# Editing a nanobody against a CopC domain-containing protein

The target is a CopC domain-containing protein from Mycobacteriaceae.

Target sequence: MRAIVLLAQSAALDQAGTVHALGLGWTASSTPVPQHALVIFVEVEWSELNTSFPIRAELVDSDGVRVAHTEHGVIKAKHKPVHPEGTPVTIPFTATIPPLKLVAGQRYQWRVSIDDEMHEDWLAGFTVTDEN

Starting nanobody, numbered sequentially along the chain: EVQLVESGGGLVKPGGSLRLSCAASGFTDSYGARAWFRQAPGKEREFVSAIRSSGRTHYADSVKGRFTISRDNAKNSLYLQMNSLRAEDTAVYYCARLYSSGGRFRVEHVTYWGQGTLVTVSS

Backbone model:
Amino acid sequence: MRAIVLLAQSAALDQAGTVHALGLGWTASSTPVPQHALVIFVEVEWSELNTSFPIRAELVDSDGVRVAHTEHGVIKAKHKPVHPEGTPVTIPFTATIPPLKLVAGQRYQWRVSIDDEMHEDWLAGFTVTDEN
Amino acid sequence: EVQLVESGGGLVKPGGSLRLSCAASGFTDSYGARAWFRQAPGKEREFVSAIRSSGRTHYADSVKGRFTISRDNAKNSLYLQMNSLRAEDTAVYYCARLYSSGGRFRVEHVTYWGQGTLVTVSS
């Protein structure tokens, strides 16, 4: 299973299941960190379609300590009639994160797990530079 | 508080069978893989088997075809059926809850450990 984790200022799914995001790629903020969004694209293999996968996102500080709120979800993928055997499907997941009071001068990471699996590249990091 | 309590260990002859159980309590969600690890005398603790939240199962190569992991979510219990036991299966067996990395089940990813149950395979 492969995944991409992105930070945005805002994101939403439309009715067609396409992500609309603003302000992708930020890496620094003052504190309180304003409301922001996670955008997660999960590549699901052909053999794993029609399966539900739990997804979690946890915020950690530079010492690896969990800071706050865990975001939860379930990824569901369906077979499409025209997909050839062995063709993977990409499933988007978005979460809106409320404003967070964090420590200035610290680096933080959102860490993602899918079906109780973690990879060192399923993360999105940012730095808190100052107090606003 | 979170507790994991193993049972079902004991002495068995080579070729015999045992069924281990792990009762769990104090969890507030169903996330995290459930797993068995073991530690033989003088060796590092090693992965034996896991079952993920989806129900997918994983086995160490040394136990594939001989051991079967299962769970009962209603009883919050984890099981390990061990068949065709060998002398090298002698170890303390630990129940665990963890997240894996890249499909690998490592000791450093374990969030909760049980206290262990001894399995001895001897003639």

Every structure and outcome here is a model's prediction, not an experimental measurement.

## The CDR loops around target R56, D115 and D116

Trial 1 changes Y to H at position 31, in the binder's CDR1. Predicted affinity improves over the starting design. Y31 rests against target R56 and H72, whereas H31 leaves H72 and adds a hydrogen bond to R56. Elsewhere, the backbone of binder A33 gains a hydrogen bond to target D116, and binder Y99 loses one to target R56. The smaller polar ring may suit the arginine better. H31 is carried forward.

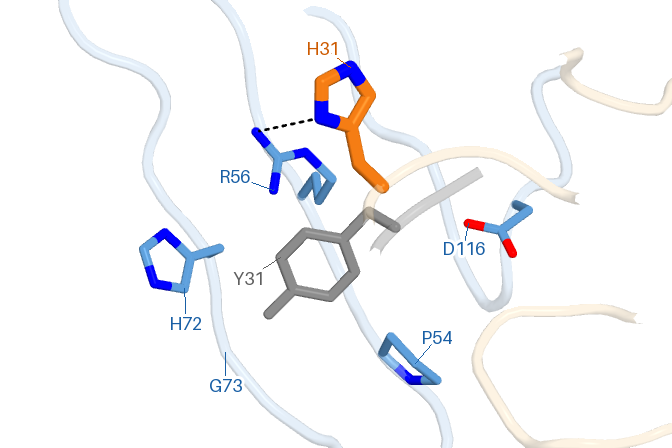
Y to H at position 31 near target R56 and H72, with the old side chain gray, the new one orange and target residues blue. Each close-up shows one of several predicted models, with close polar atoms joined by dashes; the discussion ignores those that don't recur across predictions.

Trial 2 changes S to Y at position 54, in CDR2. The predicted affinity falls far below that of the best design so far. S54 hydrogen-bonds to target D115 through both backbone and side chain, while the variant has no reliable bound pose. A bulky ring probably cannot fit where the small hydroxyl meets the carboxylate.

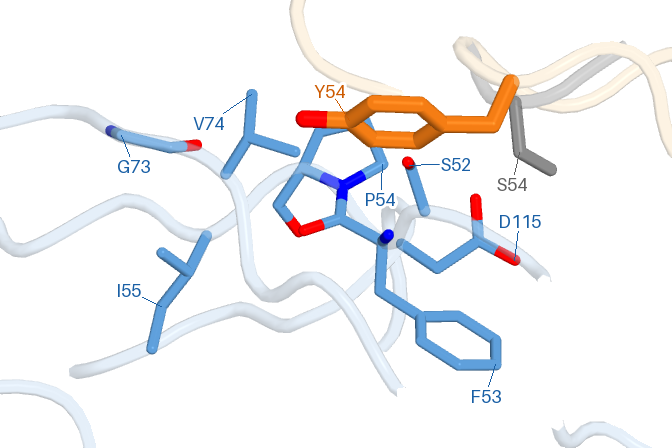
S to Y at position 54, overlaid on the earlier pose beside target F53 and D115.

Trial 3 changes S to H at position 100, in CDR3. Versus the best design so far, it is predicted to bind worse. S100 forms backbone-to-backbone hydrogen bonds with target D116 and M118. H100 only leans on M118, and binder G102 loses its backbone bond to target E117. The larger side chain seems to disturb the pairing of the two backbones.

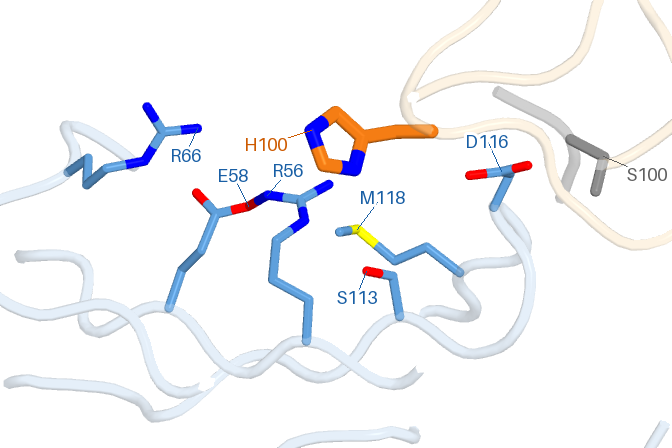
S to H at position 100 near target D116 and M118, with the old binder overlaid on the new pose.

Trial 4 changes S to T at position 54 and R to S at position 56, both in CDR2. Predicted affinity drops sharply from the best design so far. The variant cannot be placed with confidence. The edits add a methyl group beside target D115 and remove binder R56, which forms salt bridges with target E48 and D115 and lies against F53. Either crowding or lost charge pairing could be responsible.

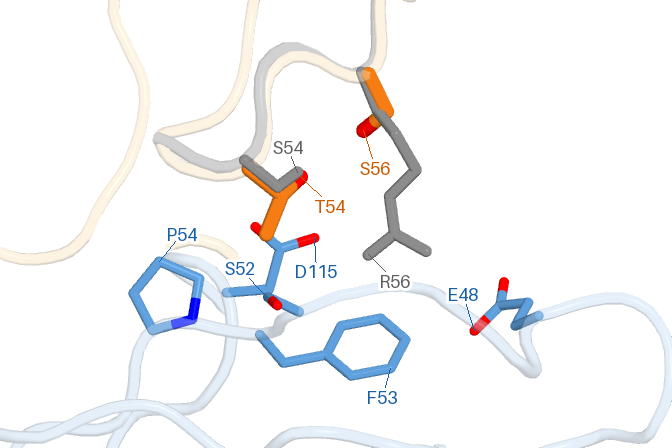
S to T at position 54 and R to S at position 56, overlaid on the earlier pose near target E48, F53 and D115.

Trial 5 changes Y to F at position 99, in CDR3. The modelled affinity trails that of the best design so far by a wide margin. Y99 sits against target S113, D116 and M118, and F99 yields no dependable pose. Only a hydroxyl is removed, and it has no hydrogen bond to the target at this stage, so the contacts do not explain the loss.

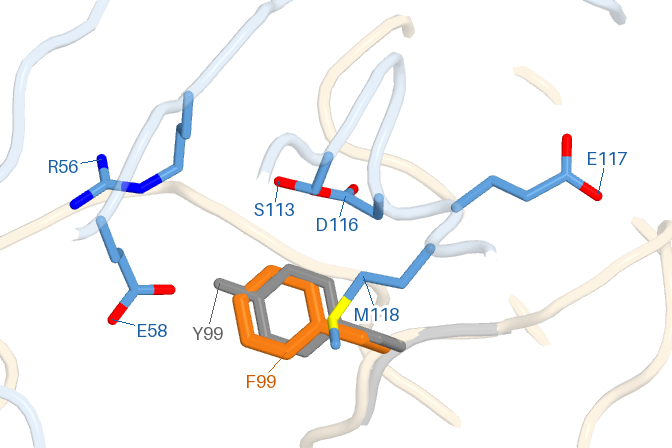
Y to F at position 99, overlaid on the earlier pose near target S113, D116 and M118.

Trial 6 changes R to D at position 56 and G to K at position 103. Versus the best design so far, the pair is expected to bind far worse. No convincing complex emerges. Aspartate would put a negative charge near target E48 and D115, while lysine replaces a flexible CDR3 glycine whose backbone bonds to target E117. Repulsion and loop strain are both plausible, and the trial cannot separate them.

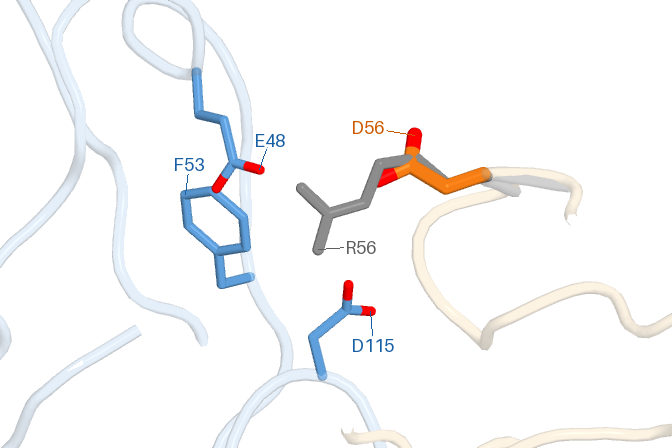
R to D at position 56, overlaid on the earlier pose near target E48, F53 and D115.

## CDR1 and CDR3, facing target R56 and the D116 to E120 loop

Trial 7 changes H to N at position 31 and G to N at position 102. Computed affinity rises above that of the best design so far. N31 keeps the histidine's hydrogen bond and packing with target R56. In CDR3, N102 trades glycine's bond to target E117 for a backbone pairing with M118, a hydrogen bond and packing with H119, and a bond to the E120 backbone. This wider reach may help, but neither edit can take the credit from this trial alone. Both are carried forward.

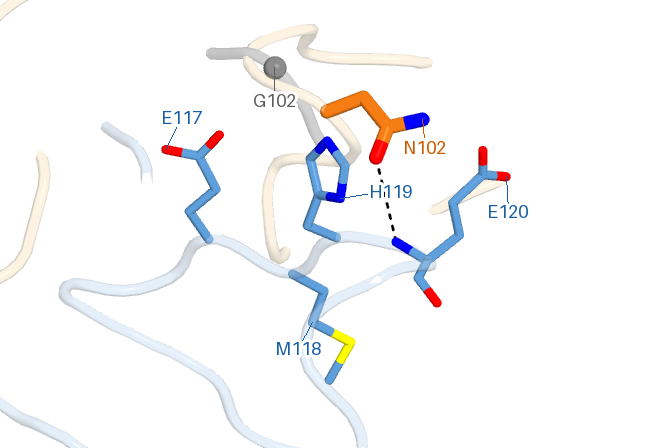
G to N at position 102 beside target E117, M118, H119 and E120.

Trial 8 changes N back to G at position 102. The predicted affinity roughly equals that of the best design so far. G102 merely grazes target E117, M118 and H119. Binder S100 loses a bond to the target D116 backbone, while binder R56 gains contact with target T51. The asparagine's bonds therefore seem to add little, perhaps because they replace bonds to water. N102 stays.

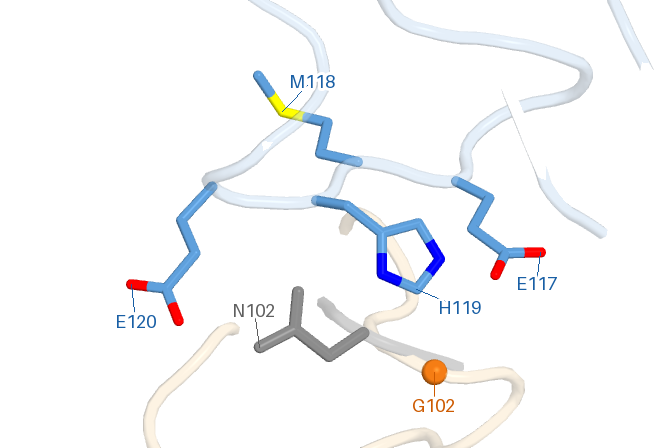
N to G at position 102 beside target E117 through E120.

Trial 9 changes N to E at position 31 and Y to I at position 99. Versus the best design so far, the pair is predicted to bind about equally well. E31 turns the hydrogen bond with target R56 into a salt bridge. I99 keeps contact with target D116 and M118 and exchanges S113 for E117, which binder R52 also now presses against. Position 99 can apparently do without a ring or hydroxyl, at least alongside E31. Neither edit is kept.

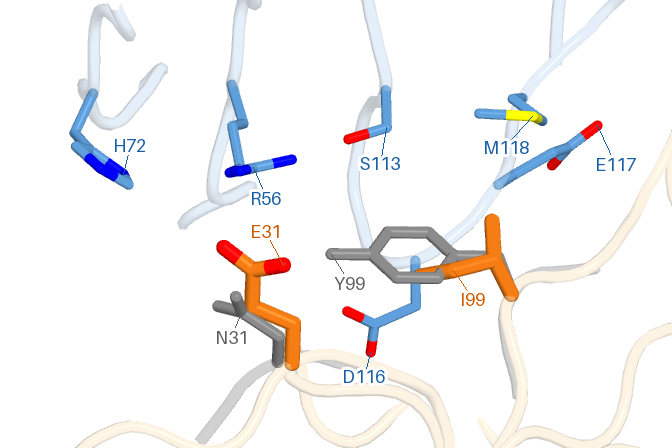
Y to I at position 99 and N to E at position 31 near target R56, D116 and M118.

Trial 10 changes N to K at position 102. Predicted affinity holds near that of the best design so far. K102 still lies against target H119, but replaces the asparagine's hydrogen bonds with a backbone bond to E117. It forms no salt bridge despite the nearby acids. The position appears tolerant, and N102 again stays.

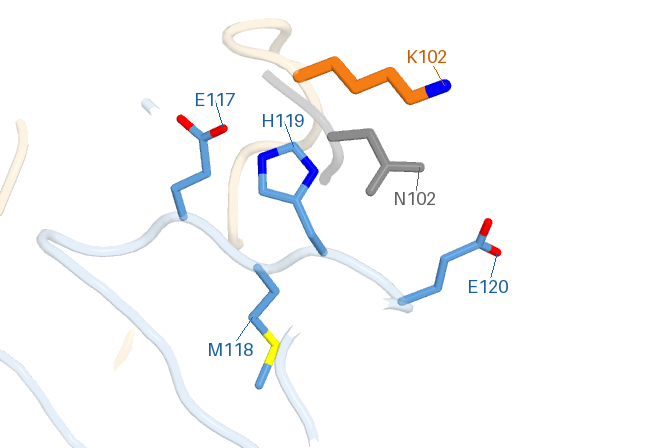
N to K at position 102 near target E117, H119 and E120.

## CDR2 and the patch around target F53, P54 and D115

Trial 11 changes N to Y at position 31 and S to T at position 53. The computed affinity lies far below that of the best design so far. S53 nestles against target P54 and bonds to D116 through backbone and side chain, whereas the variant has no trustworthy pose. Since the starting design accommodates Y31, crowding by threonine's methyl group is the likelier cause, though it is not tested alone.

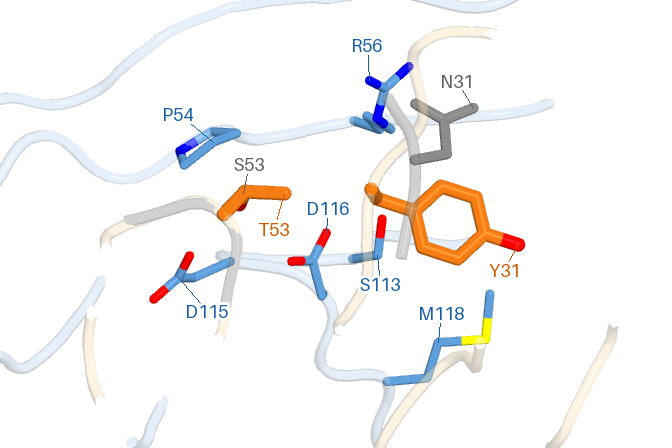
N to Y at position 31 and S to T at position 53, overlaid on the earlier pose near target P54, R56 and D116.

Trial 12 changes R to N at position 56 and L to R at position 98. Versus the best design so far, predicted binding is far worse. The variant's placement is uncertain. Neutral asparagine cannot keep the salt bridges to target E48 and D115, and a long, charged side chain replaces a CDR3 leucine that only skims target D116. Every variant lacking binder R56 fares badly, which suggests it matters, although each carries a second edit.

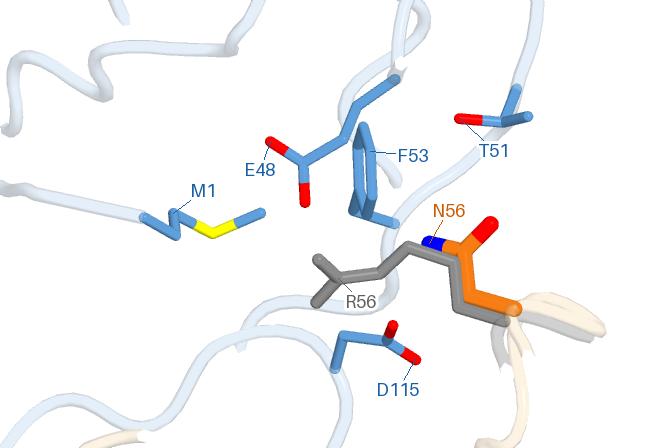
R to N at position 56 near target E48, F53 and D115.

Trial 13 changes S to R at position 54. Modelled affinity falls steeply from the best design so far. Serine's hydrogen bonds to target D115 give way to an unresolved pose, even though arginine could in principle pair with that acid. Together with the tyrosine and threonine variants, this suggests that small size matters more here than complementary charge.

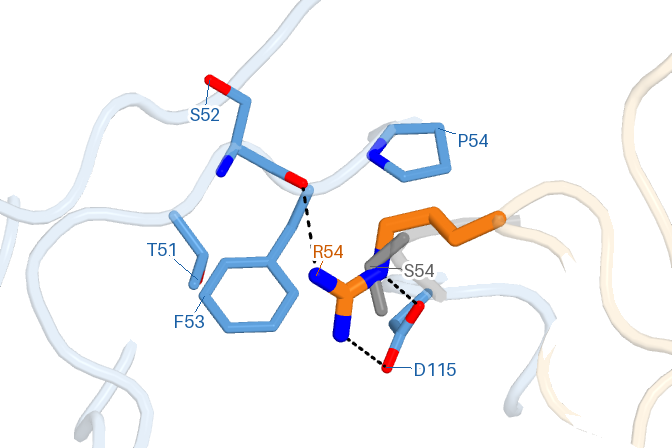
S to R at position 54 near target F53, P54 and D115.

## The flanks at target H119 and H72

Trial 14 changes S to Y at position 101, in CDR3. The predicted affinity exceeds that of the best design so far. S101 hardly reaches target M118, whereas Y101 spreads across M118, H119 and E120. Binder N102 gains packing with target E120, and binder R52 bonds to the target D116 backbone. In CDR1, N31 loses its hold on target R56 and G32 its bond to D116. The surface covered by the ring probably outweighs these losses. Y101 is carried forward.

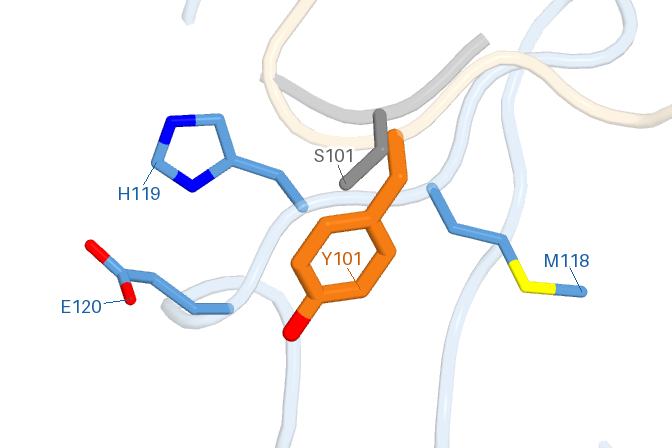
S to Y at position 101 beside target M118, H119 and E120.

Trial 15 changes N to Y at position 31. Versus the best design so far, it is expected to bind about as well. N31 now has no stable contact, while Y31 rests on target R56 and H72 and hydrogen-bonds to H72. Binder G32 also regains its bond to target D116. These added contacts bring no clear benefit, suggesting that position 31 matters little in this setting. N31 stays.

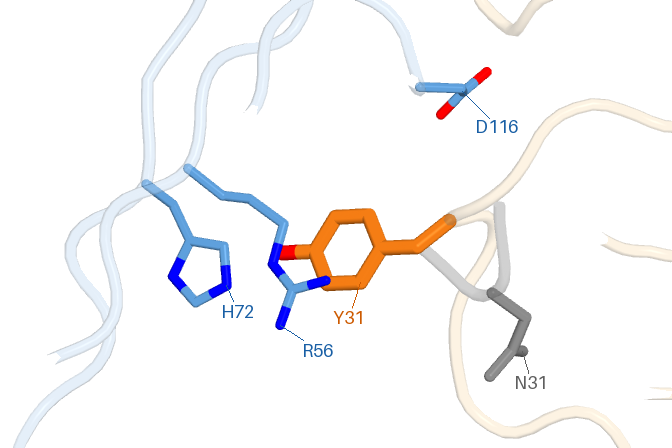
N to Y at position 31 near target R56, H72 and D116.

## The whole interface

The best design overall comes from trial 14 and is predicted to bind far better than the start, with a confidently modelled interface. Its net edits are Y to N at position 31, S to Y at position 101 and G to N at position 102.

Final sequence: EVQLVESGGGLVKPGGSLRLSCAASGFTDSNGARAWFRQAPGKEREFVSAIRSSGRTHYADSVKGRFTISRDNAKNSLYLQMNSLRAEDTAVYYCARLYSYNGRFRVEHVTYWGQGTLVTVSS

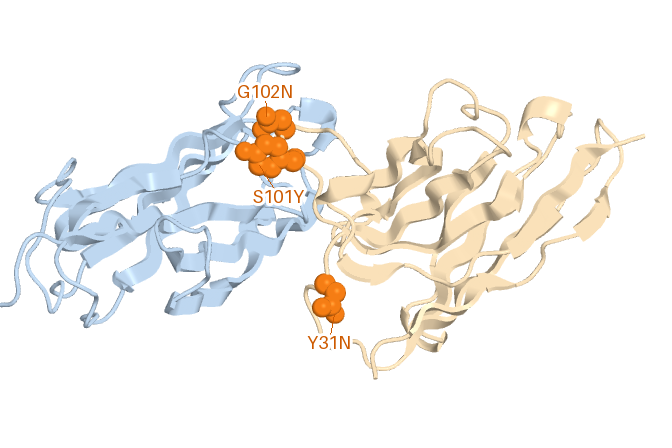
The final complex, with the target pale blue, the binder pale orange and side chains that differ from the start as orange spheres.

The predictions favor a binder that grips the target's acidic D115 to E120 loop with both CDR2 and CDR3. In CDR2, they favor small serines at 53 and 54 to hydrogen-bond with target D116 and D115, flanked by R52 pairing with target E117 and R56 with target E48 and D115. In CDR3, they favor tyrosine at 99, a small residue at 100 that lets the backbones pair, and a broad ring at 101 over target M118 to E120. Binder positions 31 and 102 accept several kinds of side chain.

The edits to avoid, by the same predictions, are added bulk at binder positions 54 and 100 and phenylalanine at 99, although isoleucine there is tolerated alongside E31. Enlarging binder S53 or replacing binder R56 also looks unfavorable, on the weaker evidence of paired edits.